# Fitting a nanobody to a site of charges and rings

How does one binder satisfy a surface where charged side chains lie beside aromatic and aliphatic ones? Charges need water or a polar partner, while nonpolar groups prefer to be covered. That is the problem facing a nanobody at this site on a RimJ/RimL family protein N-acetyltransferase from Bacillota.

The target sequence: MDIRYRKVKKEDGYEWYTLLDSVWRVAYSEIFPKELFDARDYAREDRARGFTEEKFLGERKIAYVAECEEKIVGLMFGSLDSDYEYFKNDFADLVALYVYPEYQGMGIGTALRDIFVDWAKGKNSKQMVIGVLKDNTKARKVYESWGGKLSEYEHEFVQMNVGYPEVFYTFEI

The starting nanobody: QVQLQESGGGLVQPGGSLRLSCAASGSFSSNAVRGWYRQPPGKQREWVATIFGSGSTDYADSVKGRFAISRDNAKNTVYLQMNDLKPEDTAVYYCNAYNIIDFSWGQGTQVTVSS

Backbone model:
Amino acid sequence: MDIRYRKVKKEDGYEWYTLLDSVWRVAYSEIFPKELFDARDYAREDRARGFTEEKFLGERKIAYVAECEEKIVGLMFGSLDSDYEYFKNDFADLVALYVYPEYQGMGIGTALRDIFVDWAKGKNSKQMVIGVLKDNTKARKVYESWGGKLSEYEHEFVQMNVGYPEVFYTFEI
Amino acid sequence: QVQLQESGGGLVQPGGSLRLSCAASGSFSSNAVRGWYRQPPGKQREWVATIFGSGSTDYADSVKGRFAISRDNAKNTVYLQMNDLKPEDTAVYYCNAYNIIDFSWGQGTQVTVSS
């Protein structure tokens, strides 16, 4: 199986959101209500029309996809400028890392993480952070296996007027 | 993460008008895509209108010519002007905002069109 990793381009918008929304439905099916996933699916074409690579490929942001046989099967997005004030200015933020379920366990997530880490090191970052829903036990185990340290900071992630706890793992890099 | 707050809903007679507002706080850029959706009683949420970062707009066929979406970047607020309201426009109206990763809904505001 031959996996290629490349920077995003503006034509990727529909595949990007298809992957994102599909993995959300699978990963968070026991956390979020079905109505959330249906609403995201319905909005996909509108979001794809707004997709622009210039938001992903600036000096302070990075976006990559993993391709298998010309299909996008994994995505990564990161920023040197975390949206979380607690981590602002000191942590490179690995904002999104998603792989289709049928492609998990093949090292794709690790490869995308490594691309982010190498990029962040090149920008002189000494630490990185990954946010995760507190109840997403599967993802939390992965970040712990990577050597992540659970931060004391928690955030309330609000969807459809319901708050969900978000926790954070930090890494020295 | 963006927090969205809707206002302007209420009870109105057929043929009347309402203006909905959606104020955003948080880290979204001024060119984030913003939109309005609605959920009629007992039905699925449906798309109403979108305003893109460029300022261009798009509307569902059922509201074209009656509804207008606009934005005020200084106030980080998006509006939905609703004219010639009909009973079938009765719904909870939700605004949203999104970029490459983030996607947020507001709490919803009730619009009821009834004689």

All structures and binding changes here are computed predictions, not measurements. Numbering is sequential along each chain and follows no antibody scheme. Every edit is in the binder, and each mutant is built on and compared with the best design so far, the incumbent.

## 1. D58I/Y98F

Binder D58, in CDR2, forms a salt bridge with target R49. Binder Y98, in CDR3, rests against target D46 and R47 and hydrogen-bonds to their backbone. Is D58I/Y98F predicted to disrupt association?

Yes, and the starting design remains the incumbent. The mutant cannot be placed reliably on the target. Both edits remove polar groups that had partners, a plausible cost, but their effects cannot be separated.

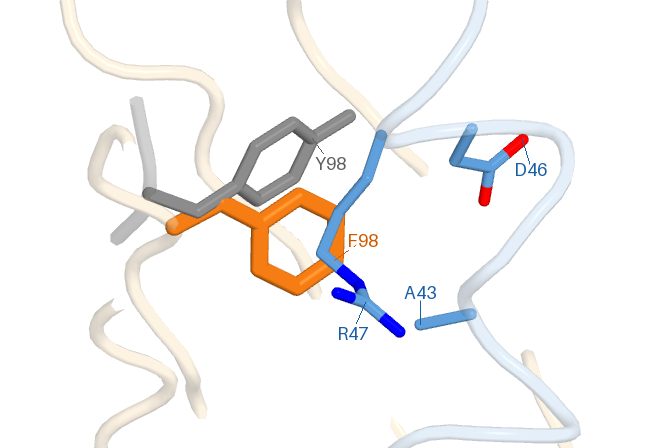
Y98F beside target A43, D46 and R47, with the old side chain in gray, the new one in orange and target residues in blue. These views use one predicted model apiece and draw its polar contacts as dashes; the description keeps to bonds found in a majority of the models.

## 2. S27Y/I101Y

S27 in CDR1 touches target D83, and I101 in CDR3 touches target A96. Does S27Y/I101Y push predicted affinity up or down?

Far down. No trustworthy binding geometry emerges, so crowding by one or both bulky tyrosines is only a guess.

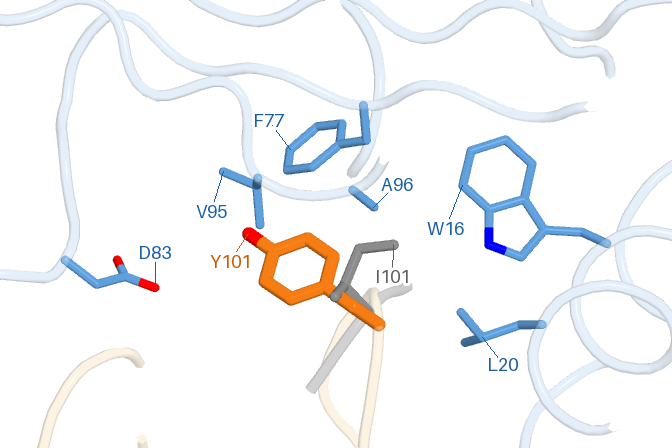
I101Y with target W16, L20, F77, V95 and A96.

## 3. F28I/V33D/I100L/F103L

In CDR1, F28 has no lasting contact and V33 grazes target G50. In CDR3, I100 lies against target W16, F51, F56 and F77, while F103 meets target R40, A43 and R47. Is modelled binding worse or better with these four edits?

Much better, and this mutant becomes the incumbent. The new D33 forms a salt bridge with target K55. Binder L100 fits against target K55, F56 and F77, L103 keeps its predecessor's packing partners, and I28 stays out of contact. Pairing a charge beside a nonpolar patch is an attractive explanation, though no edit is tested alone.

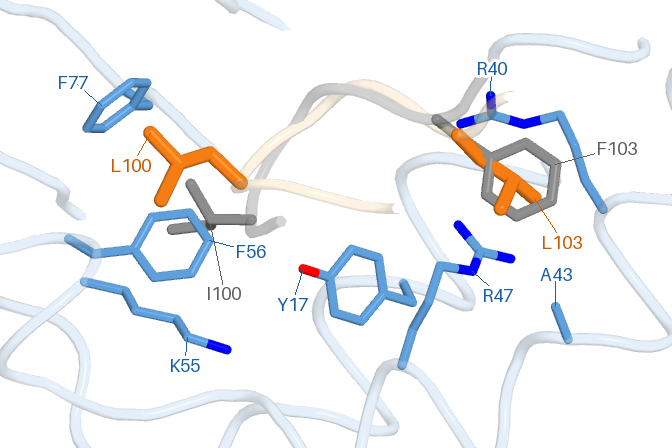
I100L/F103L with target R40, R47, K55, F56 and F77.

## 4. F52A/I101V

F52 in CDR2 leans on target R49 and G50, and binder I101 now touches target W16, L20, F77 and A96. Does F52A/I101V disrupt association?

No, predicted association improves, and both edits carry forward. Binder A52 makes no stable contact, while V101 settles against target F77, V95 and A96. Backbone hydrogen bonds shift too, linking binder N99 to target Y17 and binder L100 to target W16. The smaller side chains may let CDR3 seat more comfortably.

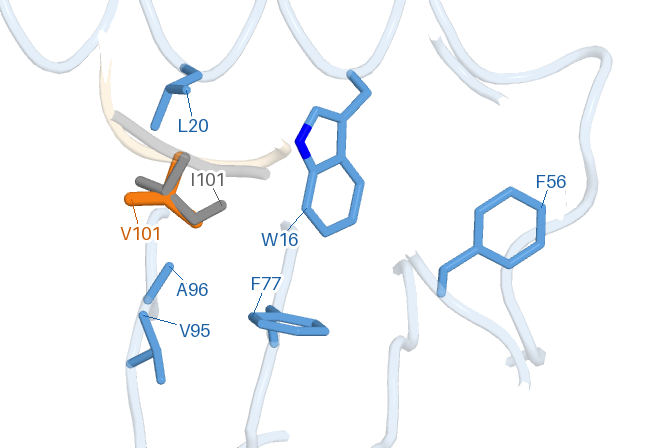
I101V with target W16, L20, F77, V95 and A96.

## 5. V101E/S104Y

Binder V101 occupies that nonpolar patch, while S104 in CDR3 brushes target Q159. Which way would you expect V101E/S104Y to move affinity?

Sharply down, in the prediction. Binder E101 leaves the valine's partners to touch target L20 and hydrogen-bond with the target's own Y98. Binder Y104 only skims the surface. The new polar contacts probably cannot repay the cost of putting a carboxylate in such oily surroundings.

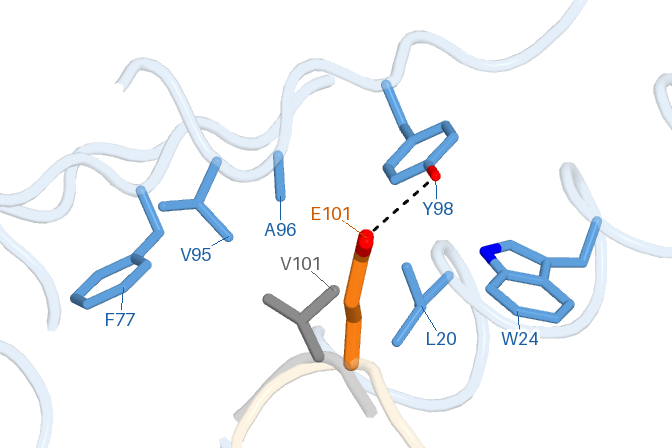
V101E with target L20, F77, V95, A96 and Y98.

## 6. L100W/L103I

Binder L100 sits among target F51, K55, F56 and F77, and binder L103 lies along target R40 and R47. Is predicted binding worse or better with L100W/L103I?

Worse. The tryptophan reaches target K61, V95 and D83, but neighbouring binder V101 loses target F77 and V95. Binder I103 also gives up target R47. The large ring may gain its contacts by displacing the rest of the loop.

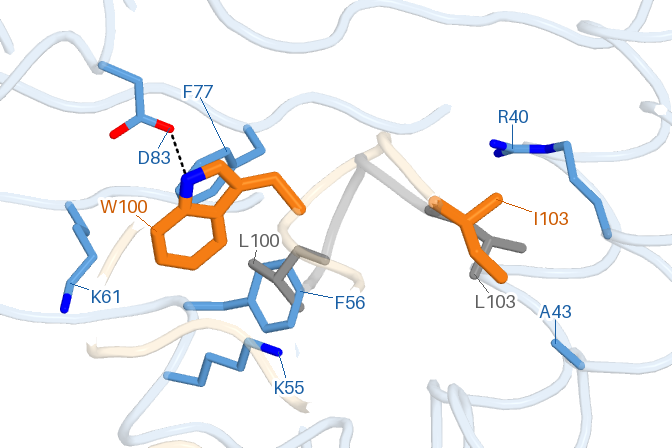
L100W/L103I with target R40, K55, F56, K61, F77 and D83.

## 7. D33Q/N99W

Binder D33 pairs with target K55, and the backbone of N99 in CDR3 bonds to target Y17. Does D33Q/N99W disrupt association?

Yes, modelled association weakens. The glutamine hydrogen-bonds to target D46, and the tryptophan lies against target K55. Covering that lysine may be a poor substitute for giving it a polar partner.

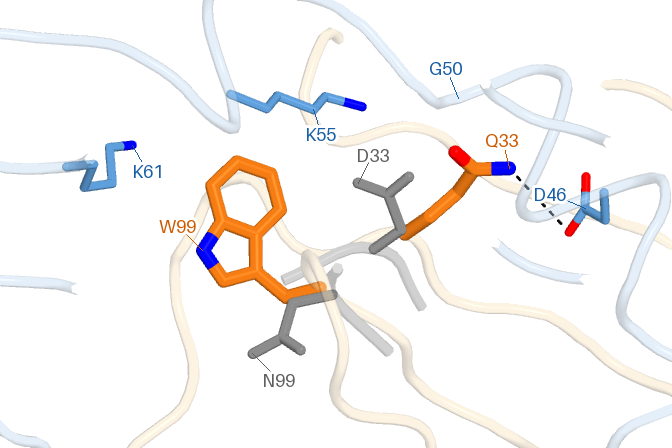
D33Q/N99W with target D46, G50, K55 and K61.

## 8. A32T/R34F

A32 and R34 flank D33 in CDR1, and neither holds a contact with the target. Does A32T/R34F send computed affinity up or down?

Up, making this the new incumbent. Neither new residue engages the target, so direct contacts do not explain the gain. Elsewhere, binder N31 now meets target K55 and binder L103 meets target A43, suggesting an indirect effect on loop position.

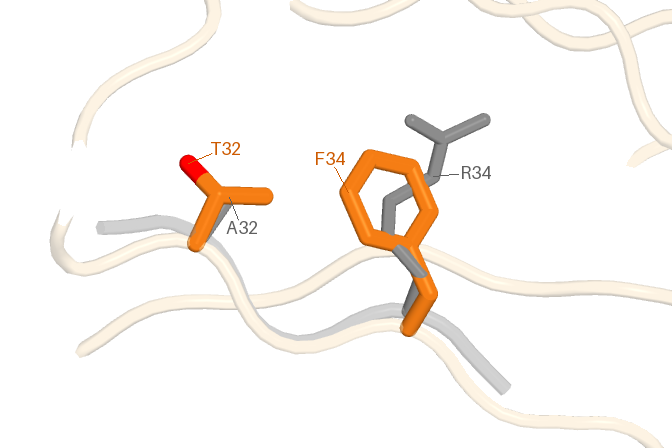
A32T/R34F, with no target residue near enough to be drawn.

## 9. I28V/D33V/D102G/L103F

Binder I28 has no regular partner, and D33 holds target K55. In CDR3, D102 sits near the like charge of target D83, and L103 touches target R40, A43 and R47. Is binding worse or better with all four edits?

It is predicted to be much worse. Binder V28, V33 and G102 make no lasting contacts, while F103 adds target A39. Losing the salt bridge may outweigh any relief from separating two acids, although the other edits could contribute.

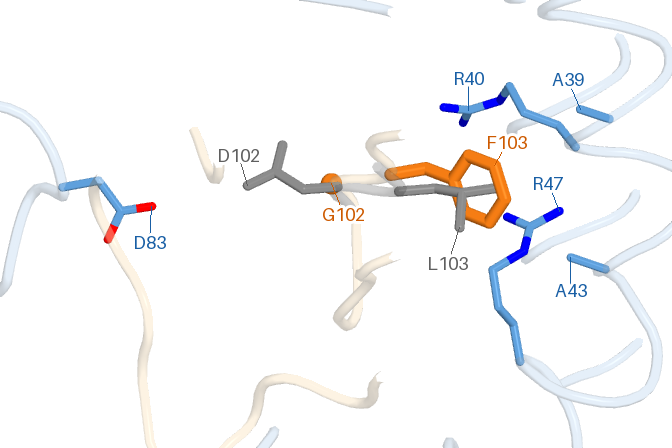
D102G/L103F with target A39, R40, A43, R47 and D83.

## 10. N31D/D33V

In CDR1, N31 rests against target K55 and D33 pairs with its charge. Does N31D/D33V disrupt predicted association?

Yes, severely. Binder D31 only grazes target K61 and F77, V33 finds no stable partner, and L100 loses target K55 and F56. An acid two positions away apparently cannot stand in for the original.

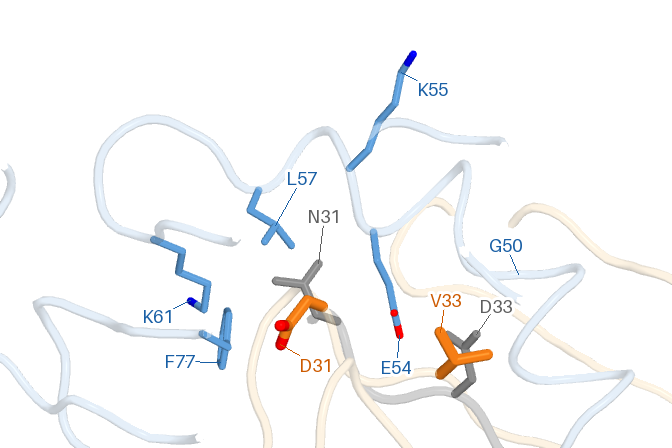
N31D/D33V with target G50, K55, K61 and F77.

## 11. N99D/L103F

Binder N99 bonds to target Y17 through its backbone, and binder L103 covers target R40, A43 and R47. Would you expect N99D/L103F to raise or lower affinity?

Computed affinity falls. Binder D99 keeps the backbone bond, and F103 keeps the leucine's partners while adding target A39. The contacts offer no clear reason for the decline.

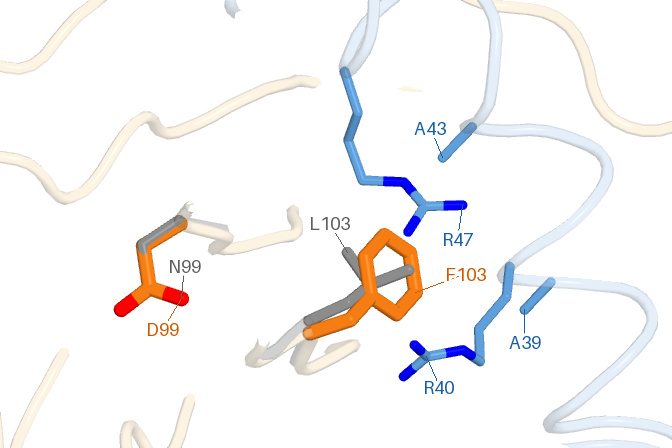
N99D/L103F with target A39, R40, A43 and R47.

## 12. D33P/L100R

Binder D33 and L100 both meet target K55, and the leucine also touches target F51, F56 and F77. Is modelled binding worse or better with D33P/L100R?

Far worse, with no dependable arrangement of the complex. Arginine would bring positive charge beside the lysine just as proline removes the compensating acid and constrains CDR1, so either edit could be responsible.

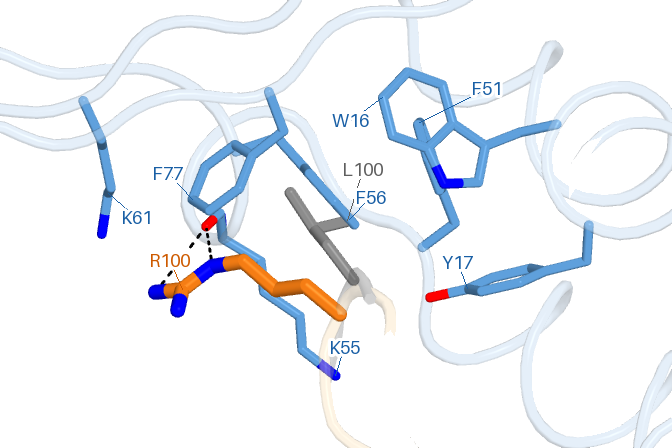
L100R with target W16, F51, K55, F56 and F77.

## 13. D33Q/Y98W

Binder D33 has its salt bridge to target K55, and binder Y98 hydrogen-bonds to both the backbone and side chain of target D46. Does D33Q/Y98W disrupt association?

Yes, the prediction is weaker. The tryptophan still lies against target D46 and R47 but lacks the tyrosine's hydrogen bonds. The glutamine turns to the backbone of target G50. Together with the first mutant, this hints that the tyrosine hydroxyl matters, though neither isolates it.

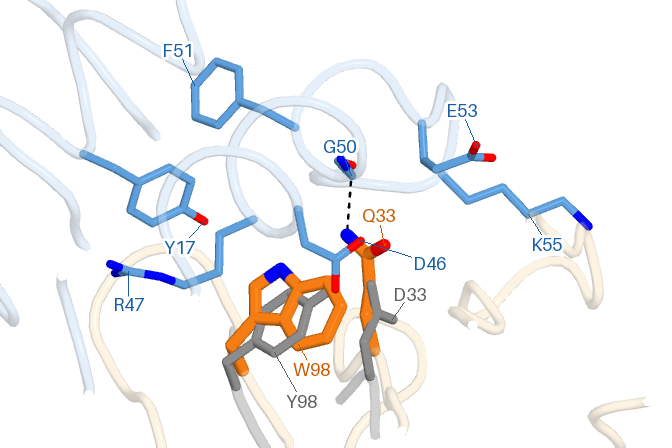
D33Q/Y98W with target D46, R47, G50 and K55.

## 14. D33S/N99D

Binder D33 engages target K55 through its side chain, whereas binder N99 holds target Y17 through its backbone. Does D33S/N99D push predicted affinity up or down?

Neither, it seems, and the incumbent stays. The serine hydrogen-bonds to target K55, and the new aspartate preserves the backbone bond. A short polar partner for the lysine may suffice, unless the two edits offset each other.

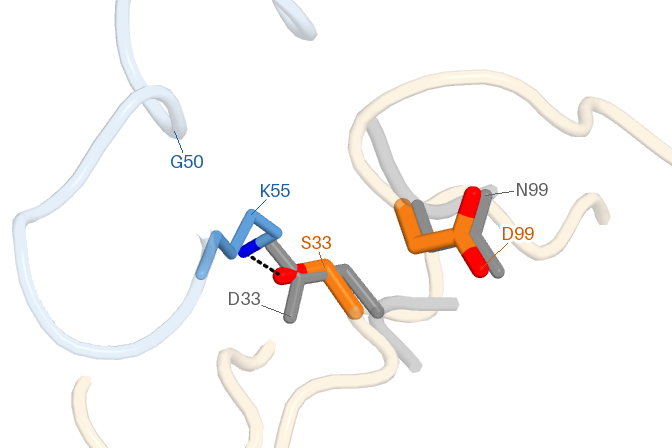
D33S/N99D with target G50 and K55.

## 15. V101I/L103F

Binder V101 nestles against target F77, V95 and A96, and binder L103 against target R40, A43 and R47. Is computed binding worse or better with V101I/L103F, which restores both starting residues?

Worse. Both keep those partners, with the isoleucine adding target W16 and the phenylalanine adding target A39. Lost contacts therefore cannot explain it, and the extra bulk may simply fit less well.

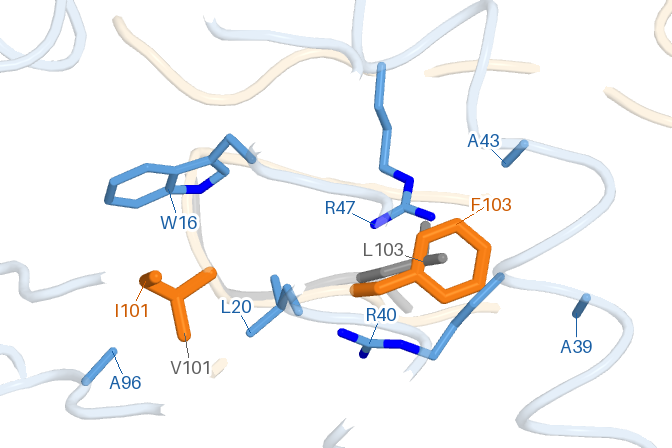
V101I/L103F with target W16, A39, R40, R47 and A96.

## 16. N31K/D33L/D58G/S104N

Binder N31 and D33 both contact target K55. Binder D58 now only brushes target R49, as S104 does target Q159. Does this combination disrupt association?

Yes, predicted association drops steeply. Binder K31 lies against target K55, L33 hardly reaches the surface, and G58 has no stable contact. Binder N104 gains hydrogen bonds to the backbone of target V158 and M160. These probably cannot compensate for leaving the target lysine unpaired beside another positive charge.

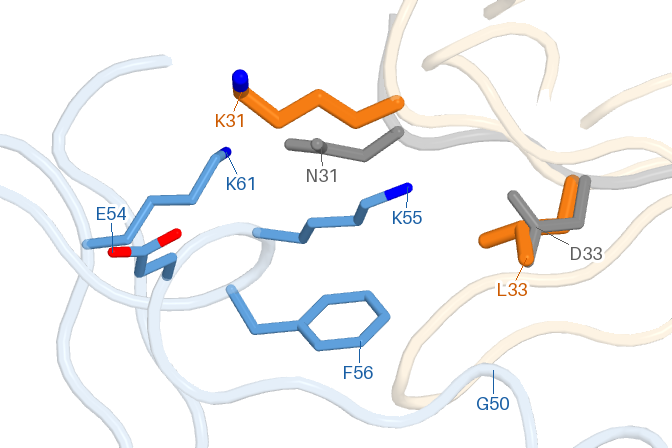
N31K/D33L with target G50, K55 and F56.

## What this target wants

The best design overall is mutant 8, which carries F28I/A32T/V33D/R34F/F52A/I100L/I101V/F103L. Its modelled interface is confident, and it is predicted to bind far better than the starting nanobody.

Its sequence: QVQLQESGGGLVQPGGSLRLSCAASGSISSNTDFGWYRQPPGKQREWVATIAGSGSTDYADSVKGRFAISRDNAKNTVYLQMNDLKPEDTAVYYCNAYNLVDLSWGQGTQVTVSS

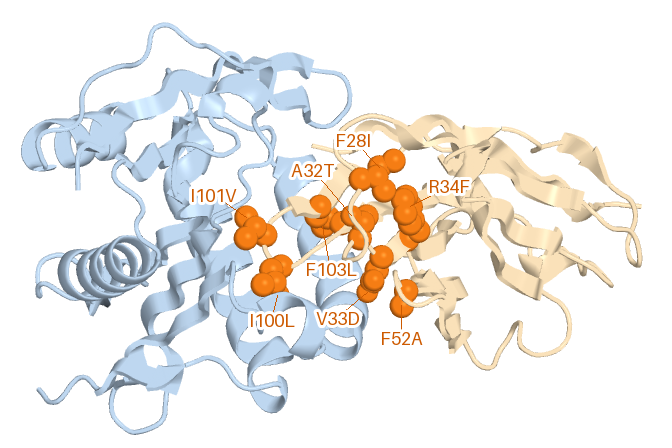
The final complex, with the target in pale blue, the binder in pale orange and side chains that differ from the start as orange spheres.

The predictions favor modest aliphatic side chains in CDR3: L100 against target F51, F56 and F77, V101 against target F77, V95 and A96, and L103 along target R40, A43 and R47. Backbone bonds from binder positions 99 and 100 to target Y17 and W16 accompany that packing.

They also favor polar partners for the target's charges. Binder position 33 suits a short side chain that bonds to target K55, either aspartate or possibly serine. Binder W47, T50 and Y98 all hydrogen-bond to target D46. The binder's T32/F34 pair helps as well, apparently indirectly.

Because edits always come in groups, these preferences are inferences. With that caution, the predictions favor avoiding charges or aromatic rings at binder positions 100 and 101, phenylalanine at 103, glutamine or nonpolar residues at 33, and replacement of the tyrosine at 98.